Q: The target is a DUF4352 domain-containing protein from Paludibaculum, possibly just one domain of it: MVLAVAGALVLSGCSKQAGKPVEDVGGGQNVTRFQLTSVKGTRNGDRLDVAALYGDGAAQIAVQLHFRVTPPTTLELGSWKGLGKEGAVHERSSTFLGGQSGPPSIGGSFDLLGADGQALFRVRIPVQALDRVY

The starting binder is a nanobody: QVQLVETGGGSVQAGDSLTLSCAASERISSALLLGWYRQVPGKEREPVAALIVDNGRTNYADSVEGRFTISRDNAKNTMYLRMSSLKPEDTAVYYCAAIRFDPSNRLRDYWGQGTQVTVSS

The predicted pose of the binder on its target:
């Protein structure tokens, strides 16, 4: 039997709906209303340091990412703080665009880990240009 | 190392206003986030107000929206929490906080010692 839903699989590629900047993946606090409010970074050679802030009212999550951007781009160290918690960051994906005439761009998807190493939240940084200086 | 020192706490009556100050030993204009938190004994600290340094945006807990204002004076290196229309449920220890990079380019949070605010009926 041929898969009658081959066209539906193409249509079910709903990447347009995956725009939430923060998701609760560990059954913790509901953070689906958090919005990305700031992304800043500094590039020094093949190193890229990024800070991202996500907020819902006065509640804030801060994420720090240190990349080596020699292909393939690799997260070397990540940490996060917020919601009375903190931990390490695990990279799910990243995209680096190092323009010759403008600031570099970074994006990706990252898991924010709790003290036991279990993912608590998933955060997204859409690919965007970074401020050049801290 | 960053030091934050709160002043301005005290005892007031419901409906009164009070302004808390938080003096910093390092430039607050270089922080990522400035904030005020509060804590009732036996409970977790809760966020009250946040100021995002790079764009000046401020955000508040629902319970204080319209009554509290976070602000800063970069020249005095001080942040403030102006509290108006105070209620007994605002009674707590109030902490200022900053999130910034340390000299080794690592994300750190820094906290003041706390100042007591007590609001009587």
């Amino acid at each position: 039997m041929v898969l009658a839903v081959a066209g539906a699989l193409v249509l079910s590629g709903c990447s347009k709906q995956a725009g939430k900047p923060v998701e609760d993946v560990g059954g913790g606090q509901n953070v689906t209303r958090f919005q990305l409010t700031s992304v800043k970074g500094t590039r020094n050679g093949d190193r890229l340091d990024v800070a991202a802030l996500y907020g819902d009212g006065a509640a804030q999550i801060a994420v720090q990412l240190h990349f080596r951007v020699t292909p393939p781009t690799t997260l070397e160290l990540g940490s996060w703080k917020g919601l009375g918690k903190e931990g390490a960051v695990h990279e799910r994906s990243s995209t680096f665009l190092g323009g010759q005439s403008g600031p570099p761009s970074i994006g990706g998807s990252f898991d924010l880990l709790g003290a036991d190493g279990q993912a608590l939240f998933r955060v997204r940084i859409p690919v965007q240009a970074l401020d050049r200086v801290y | 190392q960053v030091q934050l020192v709160e002043t301005g706490g005290g005892s007031v009556q419901a409906g009164d206003s009070l302004t808390l100050s938080c003096a910093a030993s390092e430039r607050i204009s270089s922080a990522l986030l400035l904030g005020w938190y509060r804590q009732v004994p036996g409970k977790e600290r809760e966020p009250v107000a946040a100021l995002i340094v790079d764009n000046g945006r401020t955000n508040y807990a629902d319970s204080v929206e319209g009554r509290f204002t976070i602000s800063r004076d970069n020249a005095k290196n001080t942040m403030y929490l102006r509290m108006s229309s105070l209620k007994p449920e605002d009674t707590a220890v109030y902490y200022c906080a900053a999130i910034r990079f340390d000299p080794s380019n690592r994300l750190r949070d820094y906290w003041g010692q706390g100042t007591q605010v007590t609001v009587s009926s």

How does it sit?

A: Every verdict on binding here is calculated from the interface of a predicted structure, so neither poses nor outcomes are measured. Numbering is sequential along each chain, not an antibody scheme.

The nanobody lies mostly against the target's strands. Leu33 in CDR1 touches target Gln60, CDR2 covers target Thr37, Ser38, Lys40, Gly57 and Gln60, and framework Pro47 rests on target Ala58 and Ala59. CDR3 reaches across target Asp49, Ala51, Ala62 and Gln64, and forms a salt bridge to Lys81.

Q: What does the nanobody mutation Leu33Val do in CDR1?

A: Predicted affinity increases, and this variant becomes the incumbent, the best design so far. Leu33 lay against target Gln60, whereas the shorter Val33 meets target Leu53, probably a better partner for a hydrophobic side chain. Elsewhere, nanobody Ala50 gains target Ala58, while nanobody Ile52 leaves target Thr37 and Phe101 leaves target Tyr134.

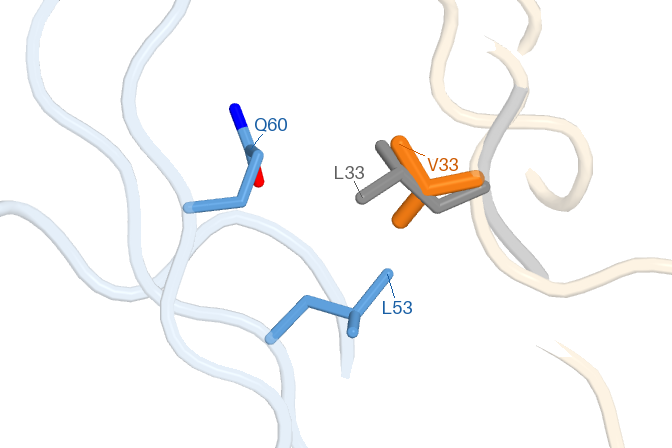
Leu33Val near Leu53 and Gln60, with the old side chain gray, the new one orange and target residues blue. Here and below, any dashes link polar atoms that lie close in one sampled model; the discussion ignores those that don't recur across predictions.

Q: With Val33 kept, what about Asp54Glu in CDR2?

A: The variant is less likely to bind, by the model. Glu54 keeps the hydrogen bond to target Ser38, but the pose shifts and nanobody Asn55 loses its bond to the backbone of target Thr37. The extra methylene may push the loop out of register.

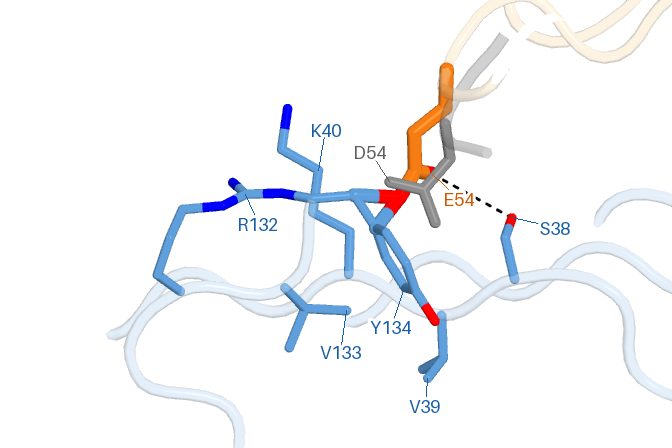
Asp54Glu with target Ser38, Lys40 and Arg132.

Q: And Leu32Gly, in CDR1?

A: Predicted affinity decreases sharply. In the incumbent, Leu32 nestles against target Ala51 and Leu53; with glycine, the model cannot place the nanobody reliably. Removing the side chain probably uncovers that hydrophobic patch and loosens the loop.

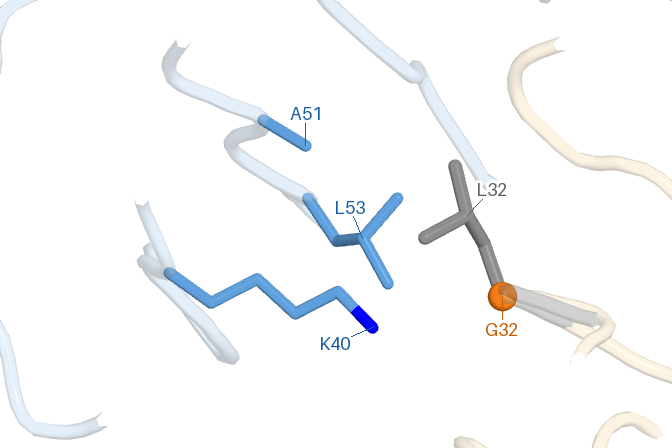
Leu32Gly laid onto the incumbent's pose, with target Lys40, Ala51 and Leu53.

Q: How does Ile52Tyr fare in CDR2?

A: By the model, it is far less likely to bind. Ile52 in the incumbent also leans on target Leu53, and the variant has no dependable pose. A long aromatic side chain with a polar tip may not fit where compact isoleucine does.

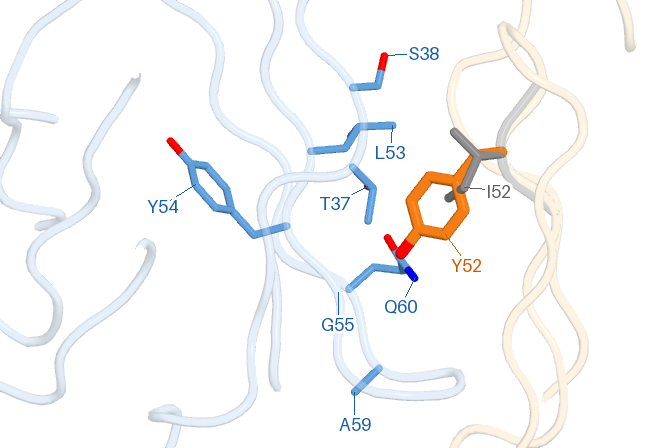
Ile52Tyr overlaid on the incumbent's pose, near target Thr37, Ser38, Leu53 and Gln60.

Q: What happens with Asp54Gly?

A: There is a large decrease in predicted affinity. Glycine has no side chain to bond with target Ser38, and no convincing pose emerges. Taken with the milder loss for glutamate, this suggests that both the hydrogen bond and aspartate's short reach matter.

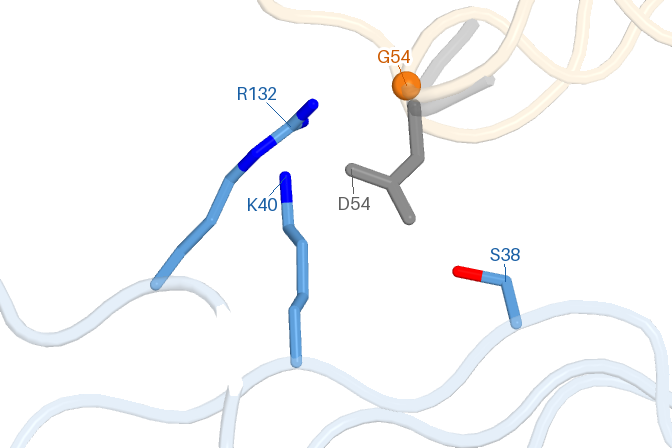
Asp54Gly placed on the incumbent's pose, with target Ser38, Lys40 and Arg132.

Q: What about Ala50Ile, at the start of CDR2?

A: Binding becomes much less likely, by the model. Ala50 sits against target Ala58 and Gln60, and with isoleucine the placement is uncertain. The surfaces may come too close here for a branched side chain.

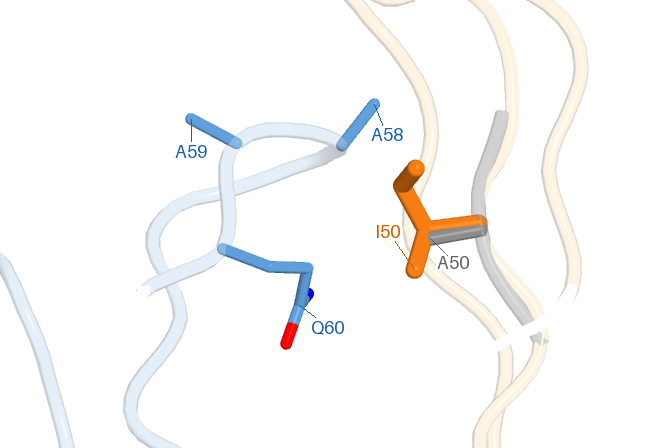
Ala50Ile superimposed on the incumbent's pose, beside target Ala58, Ala59 and Gln60.

Q: Back in CDR1, what does Val33Phe do?

A: Predicted affinity decreases steeply. Phe33 gives up target Leu53 for Gln60, the partner of the original leucine, and nanobody Leu107 loses target Trp80 and Lys81. Both larger residues end up against Gln60, so small size may be what lets valine settle on Leu53.

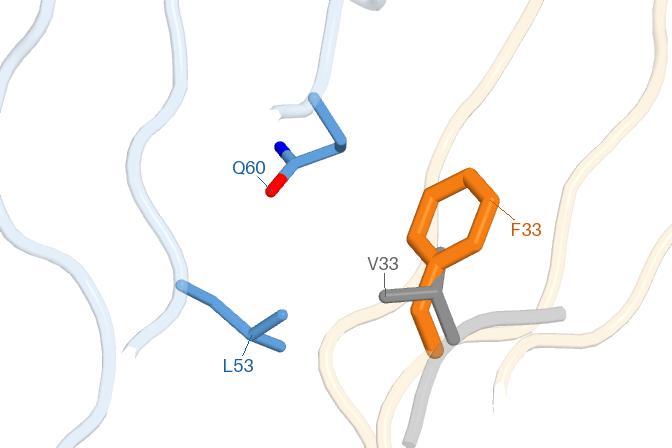
Val33Phe with target Leu53 and Gln60.

Q: And Phe101Trp in CDR3?

A: This variant is much less likely to bind, by the model. Phe101 lies on target Ala51 and Gln64, but tryptophan yields no trustworthy pose. Its double ring is plausibly too bulky for that space.

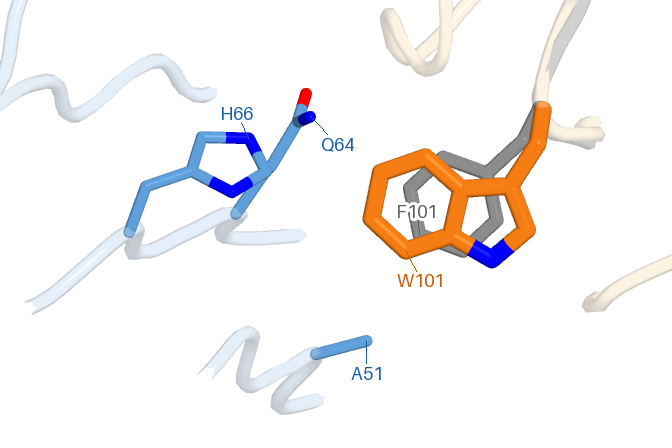
Phe101Trp near target Ala51, Gln64 and His66.

Q: What comes of Asp109Phe, further along CDR3?

A: Predicted affinity decreases a great deal. Phe109 touches target Ala62 and Lys81, but cannot make aspartate's salt bridge to the lysine. Nanobody Ile99 gains target Gln60, while nanobody Leu32, Val33 and Ala50 lose target Ala51, Leu53 and Gln60, respectively. The new packing apparently cannot repay the lost charge pair and the disturbance elsewhere.

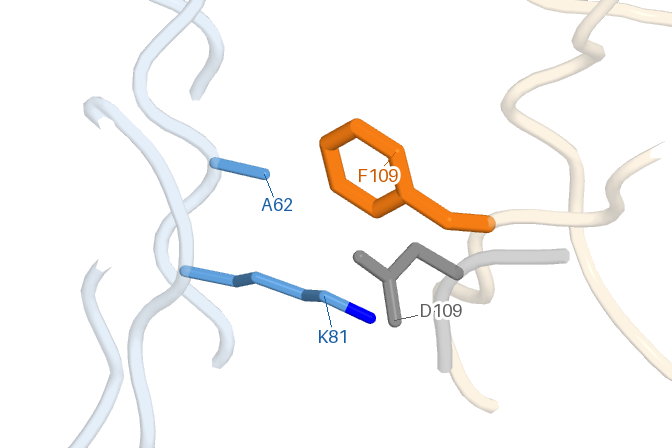
Asp109Phe with target Ala62 and Lys81.

Q: How about Ile52Ser?

A: The model makes it far less likely to bind. Small, polar serine offers little to replace isoleucine's contact with target Leu53, and the pose is unresolved. Since tyrosine also fares badly, the position seems to need a medium-sized hydrophobic side chain.

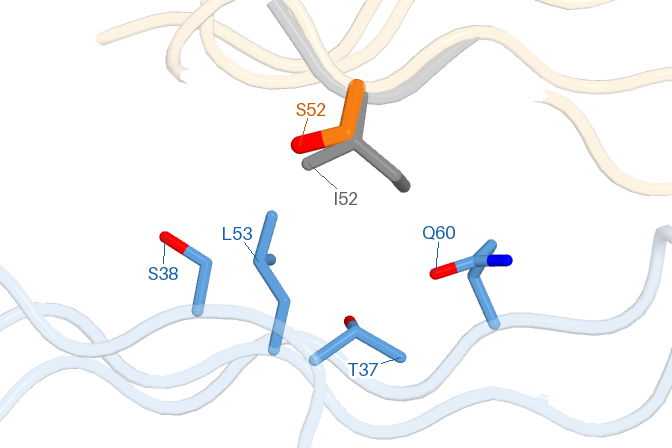
Ile52Ser laid onto the incumbent's pose, near target Thr37, Ser38, Leu53 and Gln60.

Q: What does Asn55Gly do in CDR2?

A: Predicted affinity decreases. Asn55 hydrogen-bonds to the backbone of target Thr37, whereas Gly55 keeps no consistent contact with the target. Asp54Glu loses the same bond and also falls behind, which suggests that it helps hold this loop in place.

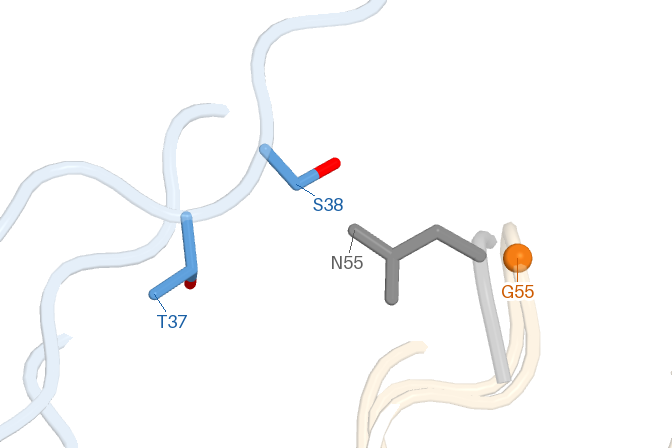
Asn55Gly beside target Thr37 and Ser38.

Q: And Asn105Leu in CDR3?

A: It is far less likely to bind, by the model. Leucine keeps the backbone hydrogen bond to target Gln64 but cannot make asparagine's bond to target Asp49. The pose moves: nanobody Leu32 leaves target Ala51, Ile99 leaves target Ala62, and Leu107 loses its own backbone bond to Gln64. The polar link to Asp49 probably helps position CDR3.

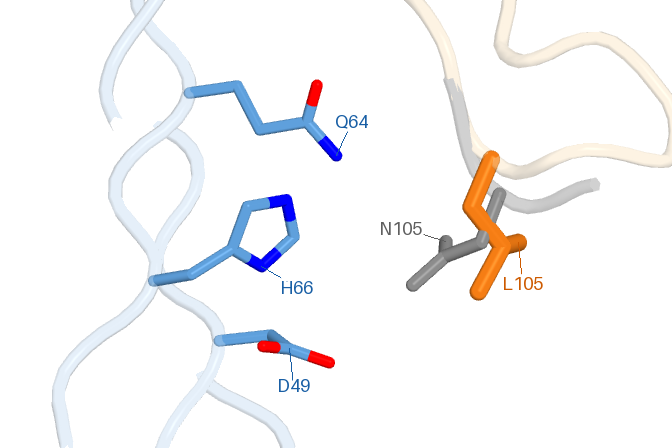
Asn105Leu with target Asp49, Gln64 and His66.

Q: What is the result of Leu107Tyr, also in CDR3?

A: A large decrease in predicted affinity. Leu107 fits among target Ala62, Gln64, Trp80 and Lys81, with a backbone hydrogen bond to Gln64. With tyrosine, the model finds no reliable arrangement, perhaps because a rigid ring is too large for a spot with so many neighbours.

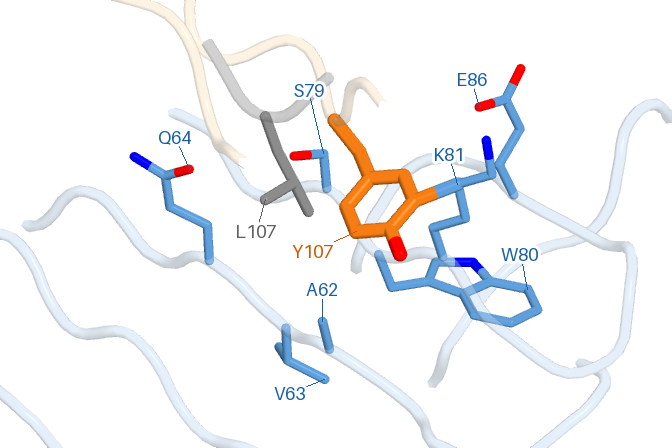
Leu107Tyr among target Ala62, Gln64, Trp80 and Lys81.

Q: What happens with Phe101Leu?

A: The variant is more likely to bind, by the model, and becomes the incumbent, carrying Val33 and Leu101. Leucine keeps phenylalanine's contact with target Gln64 but drops Ala51. Nanobody Leu107 gains target Val63, although it and nanobody Asn105 lose their backbone bonds to Gln64. These contacts alone do not explain the gain. Given the tryptophan result, less bulk may let CDR3 settle more comfortably.

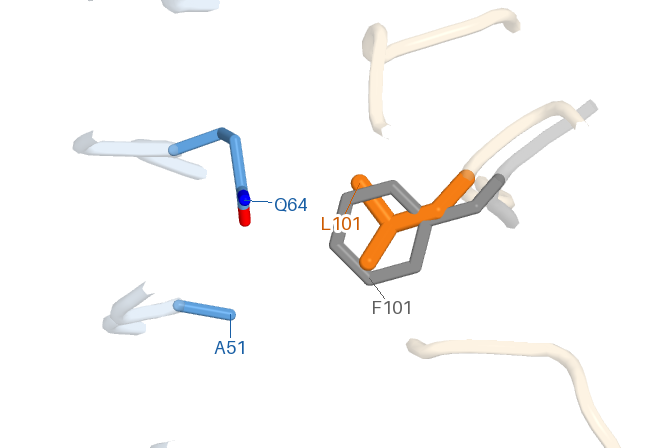
Phe101Leu with target Ala51 and Gln64.

Q: On that background, what does Leu107Phe do?

A: Predicted affinity decreases sharply. Leu107 now touches target Ala62, Val63, Gln64, Trp80 and Lys81, and phenylalanine leaves the pose undetermined. As it lacks tyrosine's hydroxyl, the likely problem for both is the ring's size and shape.

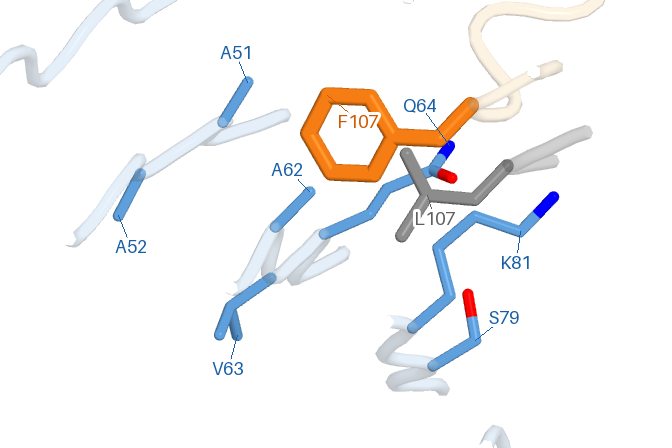
Leu107Phe among target Ala62, Val63, Gln64 and Lys81.

Q: Which design is best overall?

A: The one combining Leu33Val and Phe101Leu. By the model it is far more likely to bind than the start, though its predicted interface is only moderately confident. Its sequence is: QVQLVETGGGSVQAGDSLTLSCAASERISSALVLGWYRQVPGKEREPVAALIVDNGRTNYADSVEGRFTISRDNAKNTMYLRMSSLKPEDTAVYYCAAIRLDPSNRLRDYWGQGTQVTVSS

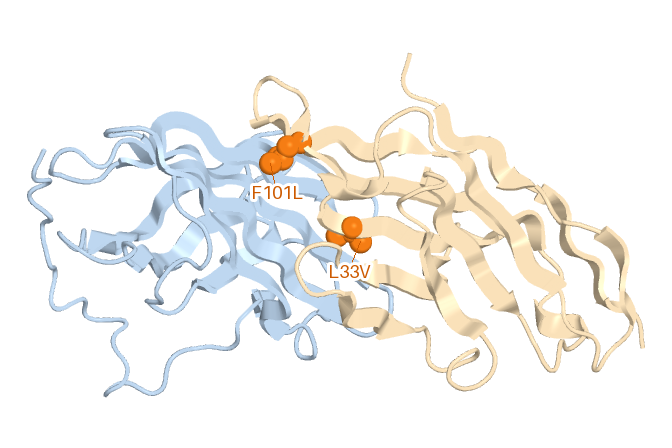
The whole final complex, with the target pale blue, the nanobody pale orange and the side chains that differ from the start as orange spheres.

Q: So what does this target want from a binder?

A: The predictions favor compact, aliphatic side chains against its strands. Nanobody Leu32, Val33 and Ile52 gather around target Leu53, Leu101 rests on target Gln64, and Leu107 spans target Ala62 to Gln64 plus Trp80 and Lys81. Nanobody position 50 does better with alanine than isoleucine against target Ala58 and Gln60.

They also favor keeping the polar links: nanobody Asp54 to target Ser38, Asn55 to the backbone of target Thr37, Asn105 to target Asp49, and Asp109 to target Lys81.

They argue against aromatic rings at nanobody positions 33, 52, 101, 107 and 109, against cutting side chains back to glycine at 32, 54 and 55 or to serine at 52, and against lengthening Asp54 or making position 105 hydrophobic.